# Swapping residues in an antibody Fv against a Flavobacterium adenyltransferase

The target is nicotinic acid mononucleotide adenyltransferase from Flavobacterium, or possibly one domain of it: MLNRKFIFTIAVIISILGCKSKTNQMINHQREGRWVTMDTLDSIYITKGKYRKNAEIGTWKYLYNGRIVKKEKYRNRVCKTTFYHPNGKIMKQGYTKLDSDANEDHWYYFGKWSFYDSKEKLDSVKIYEKENF

The starting Fv: VH: QVQLVQSGAEVKKPGSSVKVSCKASGGTLSIFYISWVRQAPGQGLEWMGGIIPFKGRKNYAQKFQGRVTITADESTSTAYMELSSLRSEDTAVYYCARGANFFTPDLDIWGQGTMVTVSS VL: DIQMTQSPSTLSASVGDRVTITCRASRDVDNDLAWYQQKPGKAPKLLIYLASKLASGVPSRFSGSGSGTEFTLTISSLQPDDFATYYCQQGHPTPRPTFGGGTKVEIK

Modelled complex:
């Protein structure tokens, strides 16, 4: 309704205001430095982390209605990824890998992944190999 | 609130191409995964491909490789899907949908759909 | 690609009934599974993410369960508004998500 459209406008304004605080910078038409984005629909989505020449670097955090749901730590095309339960405890974690060919990109889980219950008790471990695309 | 507004219905002849647009209203597309999903009359949902516009990263369903091209224009907040060599079996509603990529999958915003009719 | 098989393809139920829809994956997809509701002439709407988490604004009579290869969507007490087709979708471990064939819920 009207409030939701206003909330979306606020999300755009927040991105602009972030540039004033040395966030959300574009240098030579590329994203650089600290970036914070907010998007709303029925829920508030926040992403924050750093870019270097449009590439994600370091740690990225994904917040859903104020709580962390995903964390990514980038090292080139390999990313340590952690997902969280609503209570903030670790749900599952492991690595993702990005393989690219001429026409498309393939992101997938690889290596050891650990899955935890809502009390962070280890529930299972799975080993992923490269997927055939 | 972000809305995805798609281009209007099209009637096409076999062998031609169609290009459907998907414009984000009240926001940008840049960091989100935009999927294209089609639905033939009376049939289920079929994922065709997707793109992360900011990264230019894209992937396609194997069935459509070679016939579908997905692109995006960040300056206009618009994604595009082009399907070539059209056949009557391509008659369908074509949806674009956004995923925040926080959960997998999480297509939480859908366009209104674009009817493409391929008639001989 | 991972095939998703839904059952039943169609079911008829009365208001107040408990409805259960099943989705099976050809390979282990962990909890990377969503459920969508689609009403005639409308775009799909996200109901469940991460196999069991309700999307914002979705009534609590909807619930999801399962992990690995077998998943269930349950409507605890069917309402007139729940007449729709329901789809599961996997997004694991590959960026090529696939949908199940759908389950049409018809109200008697």
């Amino acid at each position: 309704m009207l409030n939701r459209k206003f909330i979306f406008t606020i999300a755009v304004i927040i991105s602009i205001l972030g540039c004033k605080s040395k966030t959300n910078q574009m240098i030579n038409h590329q994203r650089e430095g600290r970036w914070v984005t907010m998007d709303t629909l029925d829920s508030i989505y926040i992403t924050k982390g750093k870019y270097r020449k449009n590439a994600e670097i370091g740690t990225w955090k994904y917040l859903y209605n104020g709580r962390i749901v995903k964390k990514e730590k980038y090292r080139n095309r390999v990313c340590k990824t952690t997902f969280y339960h609503p209570n903030g405890k670790i749900m599952k974690q492991g690595y993702t890998k990005l393989d690219s060919d001429a026409n498309e990109d393939h992101w997938y889980y690889f290596g050891k992944w650990s899955f935890y219950d809502s009390k962070e008790k280890l529930d299972s471990v799975k080993i992923y190999e490269k997927e055939n695309f | 609130q972000v809305q995805l507004v798609q281009s209007g219905a099209e009637v096409k002849k076999p062998g031609s191409s169609v290009k459907v647009s998907c414009k984000a209203s009240g926001g940008t597309l840049s960091i989100f995964y935009i999927s294209w999903v089609r639905q033939a009359p009376g049939q289920g949902l079929e994922w065709m491909g997707g793109i992360i516009p900011f990264k230019g990263r894209k992937n396609y369903a194997q069935k459509f490789q070679g016939r579908v091209t997905i692109t995006a224009d960040e300056s206009t907040s618009t994604a595009y899907m082009e399907l070539s060599s059209l056949r009557s079996e391509d008659t369908a509603v074509y949806y674009c949908a956004r995923g925040a990529n926080f959960f997998t999958p999480d297509l939480d915003i859908w366009g209104q759909g674009t009817m493409v009719t391929v008639s001989s | 690609d991972i095939q998703m098989t839904q059952s039943p393809s169609t079911l008829s139920a009365s208001v107040g009934d408990r409805v259960t829809i099943t989705c099976r994956a050809s390979r282990d997809v962990d909890n990377d599974l969503a459920w969508y509701q689609q009403k005639p002439g409308k775009a799909p709407k996200l109901l469940i993410y991460l196999a069991s988490k309700l999307a914002s604004g979705v009534p609590s009579r909807f619930s999801g369960s399962g992990s690995g290869t077998e998943f269930t969507l349950t409507i605890s007490s069917l309402q007139p508004d729940d007449f729709a087709t329901y789809y599961c979708q996997q997004g694991h471990p590959t960026p090529r998500p696939t949908f199940g064939g759908g389950t049409k819920v018809e109200i008697k």

The site is largely β-strand with adjoining loops. VH meets Thr37, Asp39, Tyr45 and the stretch around Asp105, while VL faces Lys92, Tyr109 and the tail from Lys126 to Phe133. Binder residues carry a VH or VL prefix, and all others are the target's. Numbering is sequential along each chain, not by an antibody scheme. Every structure and binding effect here is computed, not measured.

## VH Ile31Thr and Phe54Ser

VH Ile31 rests against Thr37, and VH Phe54 against Arg31. Together, the swaps yield a predicted tighter binder, which becomes the working design. VH Thr31 also reaches Thr47, VH Ser54 makes a backbone hydrogen bond with Arg31, and nearby VH residues close onto Trp107. Smaller, polar side chains may let the loops settle closer, though neither swap can be credited alone.

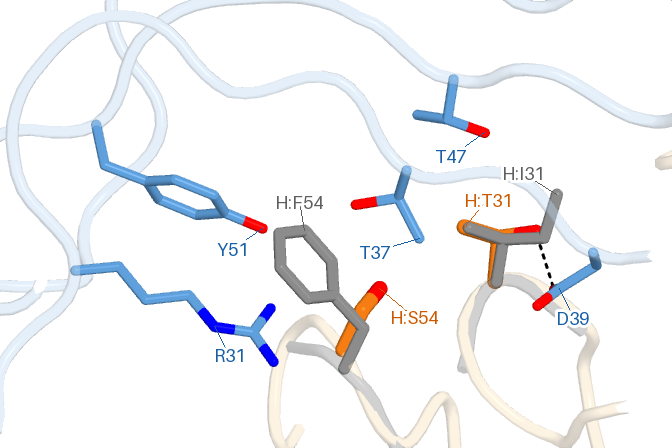
VH Ile31Thr and Phe54Ser near Arg31, Thr37 and Thr47, with old side chains gray (overlaid on the new pose), new ones orange and target residues blue. Here and below, any dashes link polar atoms that lie close in one sampled model; some don't hold up in repeat predictions, and the text doesn't count them.

## VH Ser30Gly, Ser54Asn and Arg57Leu

VH Ser30 grazes Thr37, VH Ser54 bonds to Arg31, and VH Arg57 pairs with Glu56 while lying against Leu98, Asp105 and Trp107. Adding these swaps is expected to weaken binding, so they are dropped. The Arg31 bond survives, and VH Leu57 keeps the packing but loses the salt bridge. That may be the cost, along with VH Phe102 leaving Tyr45, Tyr62 and Val69.

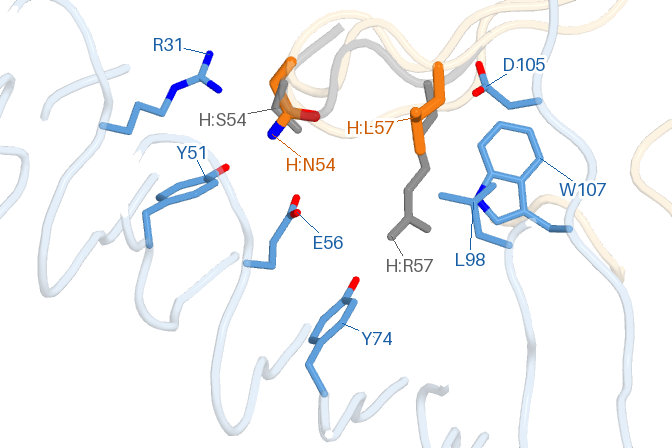
VH Arg57Leu and Ser54Asn with Arg31, Glu56, Asp105 and Trp107.

## VH Ser30Asn

VH Ser30 has only its glancing contact with Thr37. The asparagine mutant binds better in the model and is carried forward. VH Asn30 makes a backbone hydrogen bond with Asp39, VH Thr28 bonds to the Met38 main chain, and VH Arg98 pairs with Asp42. The gain belongs to this one swap, which probably helps seat CDR-H1 along the strand.

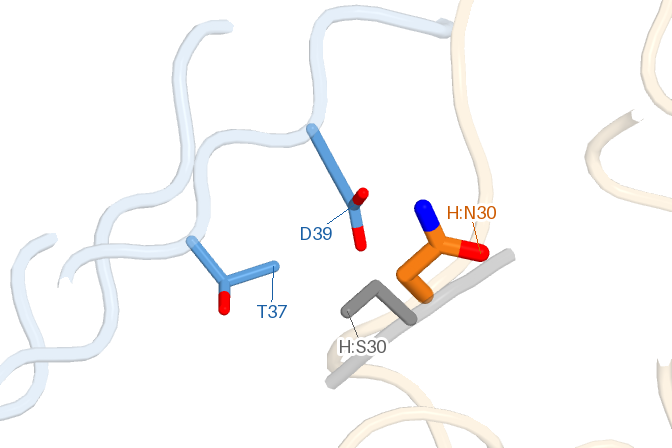
VH Ser30Asn beside Thr37 and Asp39.

## VH Phe32Met and Ser54Tyr, VL His92Trp

VH Phe32 lies on Asp39 and Tyr45, VH Ser54 bonds to Arg31, and VL His92 touches Tyr128. These swaps give a predicted looser binder, and the working design stands. VH Met32 keeps only Tyr45, VH Tyr54 adds Thr47 and Trp60, and VL Trp92 moves to Tyr109. Hydrogen bonds to Tyr74 and Tyr128 disappear elsewhere, so the larger rings may be displacing their neighbours.

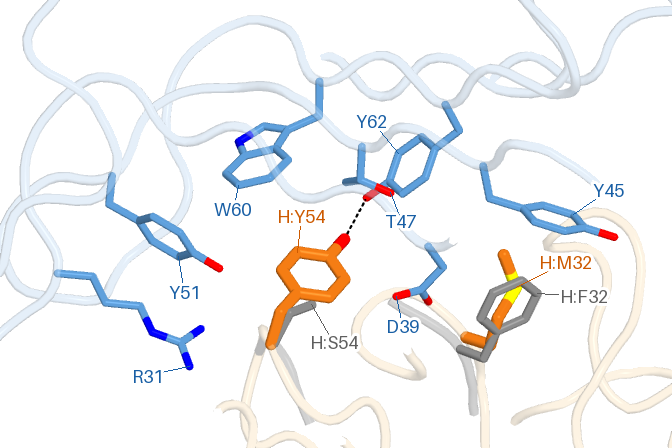
VH Ser54Tyr and Phe32Met with Arg31, Asp39, Tyr45 and Trp60.

## VH Gly56Asp, VL Asp30His

VH Gly56 brushes Asp105, while VL Asp30 pairs with Lys126 and bonds to Tyr128. Adding both swaps is predicted to tighten binding, and they join the working design. VL His30 trades those polar links for packing against Phe115 and a hydrogen bond to Ser124, whereas VH Asp56 remains peripheral. The histidine ring looks the likelier contributor, but it is not tested alone.

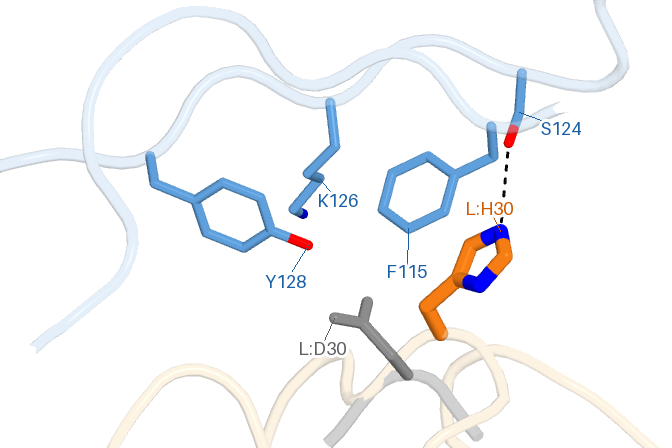
VL Asp30His among Phe115, Ser124, Lys126 and Tyr128.

## VH Lys58Arg, VL Asp32Glu

VH Lys58 holds Asp105 through backbone hydrogen bonds, and VL Asp32 pairs with Lys92. The mutant is computed to bind about as well and is not kept. Both interactions persist, as one might expect when one relies on main chain and the other retains its charge.

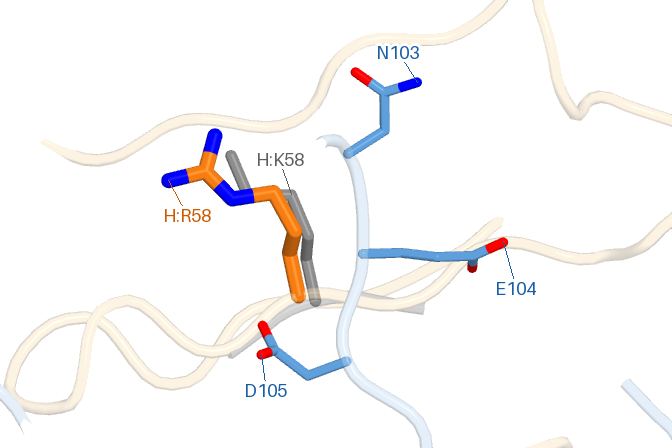
VH Lys58Arg alongside Asn103, Glu104 and Asp105.

## VH Asn30His, Thr31Tyr and Ala100Ile

VH Asn30 and VH Thr31 both hydrogen-bond with Asp39, and VH Ala100 just reaches Tyr45. The swaps yield a far looser binder in the model and are discarded. VH His30 disengages, VH Tyr31 bonds to Thr37 instead of Asp39, and VH Ile100 gains nothing. VH Thr28 loses its Asp39 bond too, suggesting that the added bulk disrupts the loop's polar network.

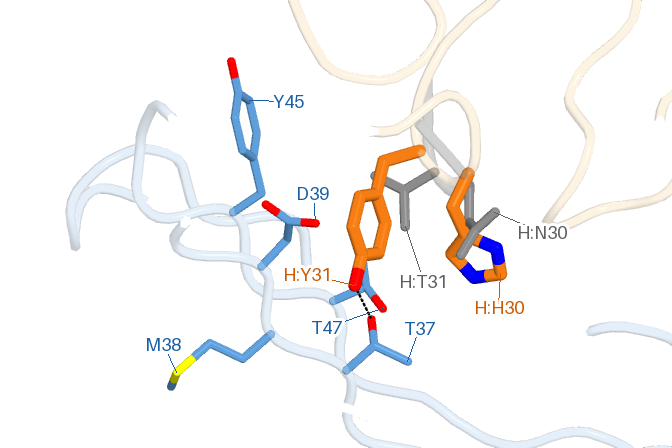
VH Thr31Tyr and Asn30His with Thr37, Asp39, Tyr45 and Thr47.

## VL Asp28Lys

VL Asp28 lies against Lys126 in a salt bridge. Reversing its charge is expected to weaken binding, so the aspartate stays. VL Lys28 hardly contacts Lys126. The simplest reading is that an attractive pair has become a repulsive one.

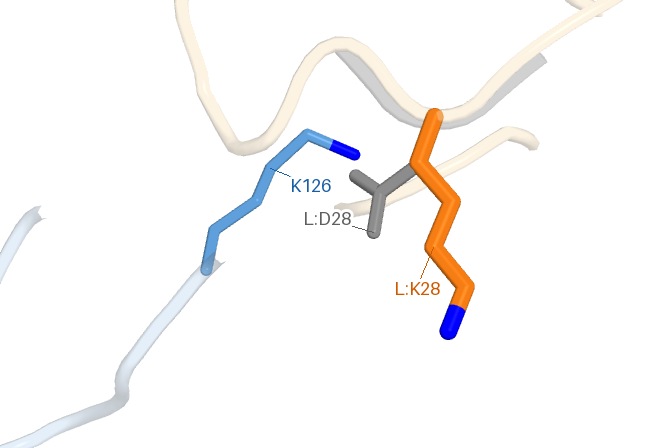
VL Asp28Lys opposite Lys126.

## VL Asp28Leu and Thr94Val

VL Asp28 pairs with Lys126, and VL Thr94 sits against Glu131 and Phe133. This mutant is predicted to bind much worse and is set aside. VL Leu28 finds no lasting partner, and VL Val94 shifts to Trp107 and Tyr109. The missing salt bridge probably hurts again, and the rearranged CDR-L3 contacts may add to the loss.

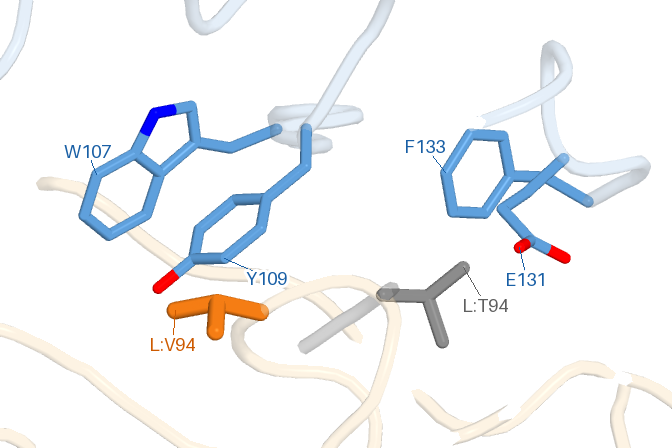
VL Thr94Val with Trp107, Tyr109, Glu131 and Phe133.

## VH Phe32Leu and Lys58Arg, VL Pro93Ser

VH Phe32 touches Asp39, Leu41 and Tyr45, while VH Lys58 and VL Pro93 pair backbone to backbone with Asp105 and Tyr109, respectively. The swaps produce a predicted tighter binder, now the working design. Both pairings hold, and VH Leu32 adds a backbone hydrogen bond with Asp39. Its neighbours gain bonds to Thr37 and the Met38 main chain, although VH Thr31 gives up a bond to Asp39 and VL His30 its bond to Ser124. The smaller leucine may let CDR-H1 fit the strand better, but the swaps' effects cannot be separated.

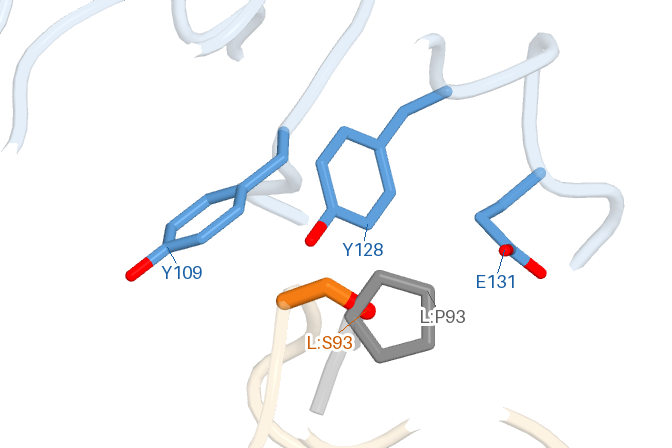
VL Pro93Ser near Tyr109, Tyr128 and Glu131.

## VH Ala100Pro, VL Arg27Asp

VH Ala100 now makes a backbone hydrogen bond with Tyr45, and VL Arg27 pairs with Glu131. Adding the swaps weakens computed binding, so neither is retained. VL Asp27 finds a substitute partner in Lys126, but VH Pro100 loses the hydrogen bond, and VH Phe102 moves from Tyr45 and Tyr62 to Trp107. Proline, rigid and lacking an amide hydrogen, may distort CDR-H3.

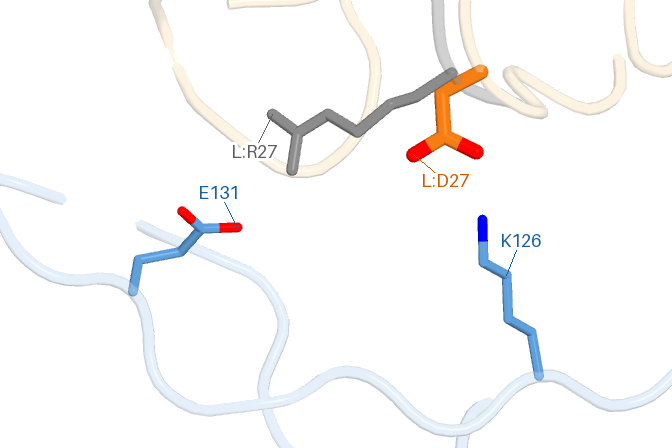
VL Arg27Asp with Lys126 and Glu131.

## VL Val29Ile

VL Val29 makes no persistent contact with the target. The isoleucine mutant is predicted to bind about equally well, and the valine stays. VL Ile29 is just as uninvolved, which probably explains why the extra carbon matters so little.

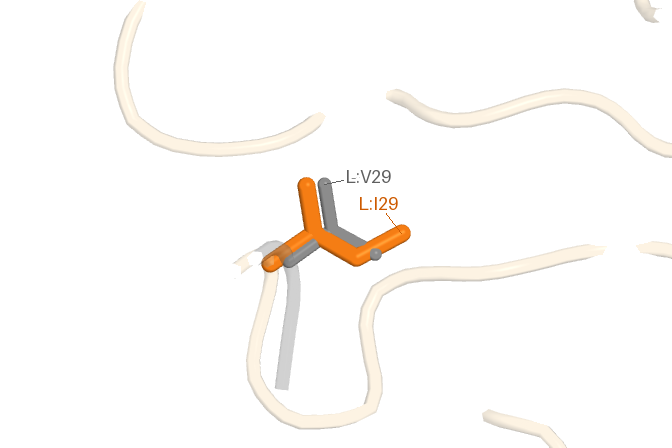
VL Val29Ile, with no target residue near enough to draw.

## VH Asn101Gly

VH Asn101 only skims Tyr45. Removing its side chain yields a predicted looser binder, leaving the working design unchanged. VH Gly101 has no stable contact, but so small a local loss hardly explains the result. Glycine may make CDR-H3 too flexible.

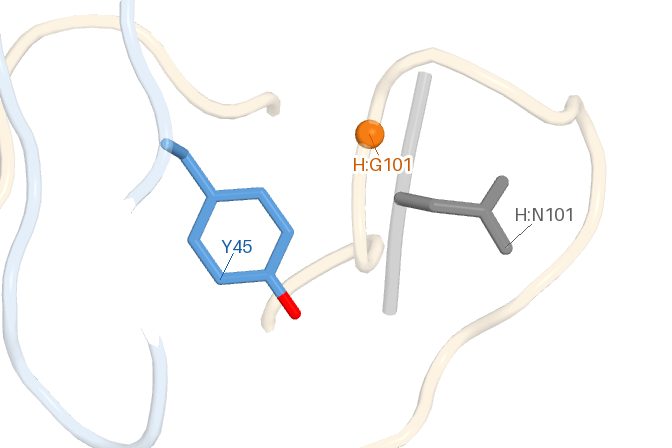
VH Asn101Gly beside Tyr45.

## VH Ile52Lys and Ser54Tyr, VL Pro95Phe

VH Ile52 has no regular target partner, VH Ser54 meets Arg31 and Thr37, and VL Pro95 nestles against Trp107 and Phe133. These swaps are expected to make binding far weaker and are rejected. VH Lys52 stays unpaired, VH Tyr54 reaches Tyr51, Asn54 and Glu56 on the target, and VL Phe95 exchanges Trp107 for His106. The Fv shifts, perhaps to accommodate the rings, and CDR-H1 loses bonds to Met38 and Asp39.

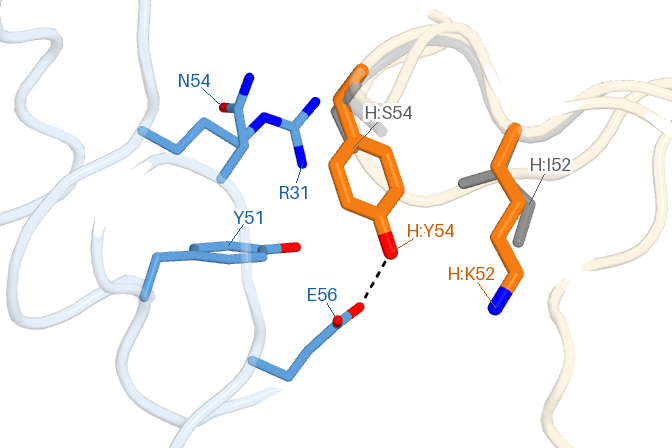
VH Ser54Tyr and Ile52Lys near target Arg31, Tyr51, Asn54 and Glu56, with the old binder overlaid on the new pose.

## VH Thr31Asn and Leu32Phe, VL Ser93Gly

VH Thr31 bonds with Thr37, Asp39 and Thr47, VH Leu32 bonds with Asp39, and VL Ser93 lies against Tyr109 and Tyr128. The mutant binds much worse in the model and goes no further. VH Asn31 retains only Thr37, VH Phe32 lacks the backbone bond, and VL Gly93 keeps its Tyr109 pairing without the packing. Bonds to Met38 also vanish, again pointing to a poorly seated CDR-H1.

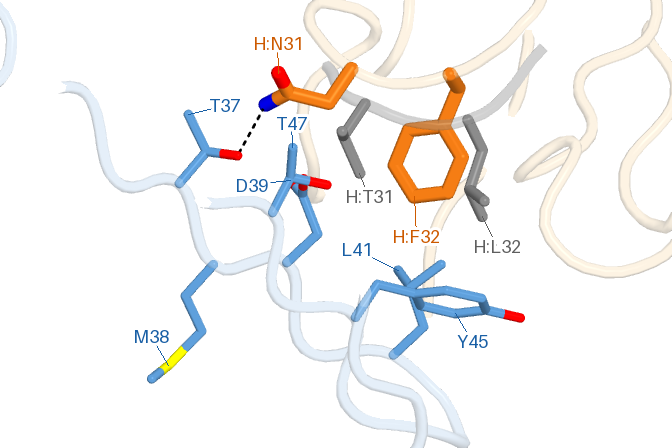
VH Thr31Asn and Leu32Phe with Thr37, Met38, Asp39 and Tyr45.

## VH Thr28Ser and Asn30Glu

Both original residues hydrogen-bond with Met38 and Asp39, and VH Thr28 also reaches the Thr40 backbone. Swapping them yields a far looser predicted binder, so the originals remain. VH Ser28 lets go, VH Glu30 merely grazes Thr37, and VH Thr31 loses Asp39. That aspartate may repel the glutamate, and serine may lack the branching that positions threonine's hydroxyl.

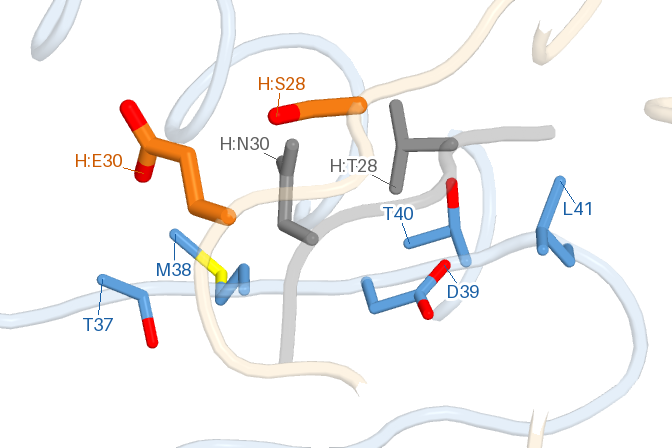
VH Thr28Ser and Asn30Glu along target residues Thr37 to Leu41.

## VH Gly27Val and Ser54Pro, VL Thr94Asp

VH Gly27 brushes Thr40 and Leu41, VH Ser54 bonds to Arg31, and VL Thr94 contacts Glu131 and Phe133. Adding these swaps is predicted to weaken binding greatly, and they are not adopted. No reliable pose emerges, so contacts cannot explain the loss. Strained VH loops, or an acid placed beside Glu131, are only guesses.

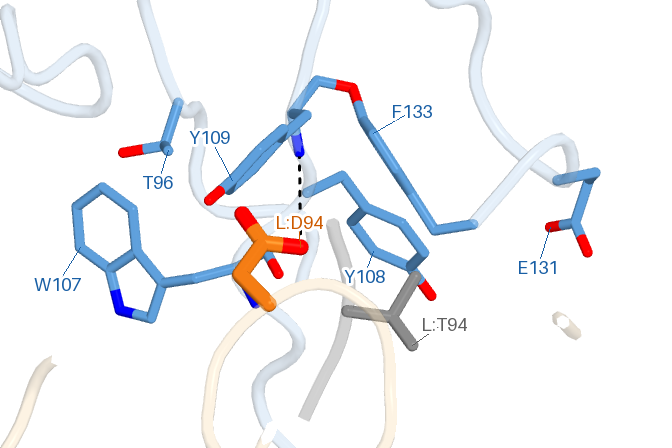
VL Thr94Asp with Trp107, Tyr109, Glu131 and Phe133.

## The final design and what the target wants

The best design carries VH Ser30Asn, Ile31Thr, Phe32Leu, Phe54Ser, Gly56Asp and Lys58Arg, with VL Asp30His and Pro93Ser. It is predicted to bind far better than the starting Fv, and its interface is modelled with confidence.

Its sequence: VH: QVQLVQSGAEVKKPGSSVKVSCKASGGTLNTLYISWVRQAPGQGLEWMGGIIPSKDRRNYAQKFQGRVTITADESTSTAYMELSSLRSEDTAVYYCARGANFFTPDLDIWGQGTMVTVSS VL: DIQMTQSPSTLSASVGDRVTITCRASRDVHNDLAWYQQKPGKAPKLLIYLASKLASGVPSRFSGSGSGTEFTLTISSLQPDDFATYYCQQGHSTPRPTFGGGTKVEIK

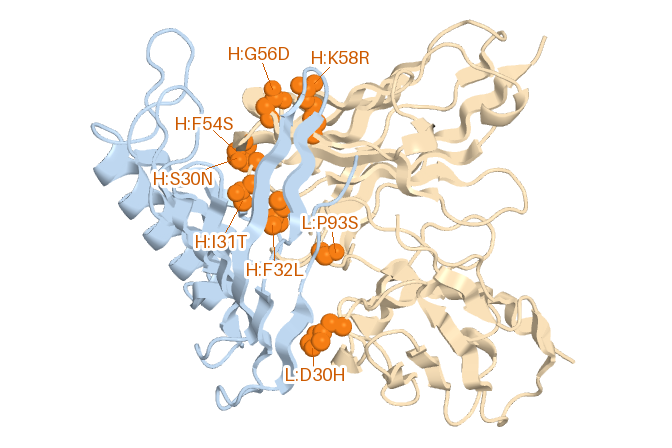
The final complex, with the target pale blue, the binder pale orange and side chains that differ from the start as orange spheres.

Above all, the predictions favor a compact CDR-H1 hydrogen-bonded along Thr37 to Thr40: threonine at VH 28 and 31, asparagine at VH 30 and leucine at VH 32. Only the asparagine's benefit is shown in isolation. In CDR-H2 they favor a small serine at VH 54, arginine at VH 57 facing Glu56, and backbone pairing from VH 58 to Asp105, which either lysine or arginine supports. CDR-H3 fares best with VH Ala100 and VH Asn101 intact and the VH Phe102 ring against Tyr45, Tyr62 and Val69.

In VL, the favored arrangement has acids at VL 28 and 32 opposite Lys126 and Lys92, histidine at VL 30 against Phe115, and compact residues at VL 93 to 95 on the aromatic surface of Trp107, Tyr109, Tyr128 and Phe133.

The predictions argue directly against lysine at VL 28 and glycine at VH 101. Less directly, because the swaps come in groups, they argue against rings at VH 30, 31 or 54, an acid at VH 30, and proline at VH 54 or 100.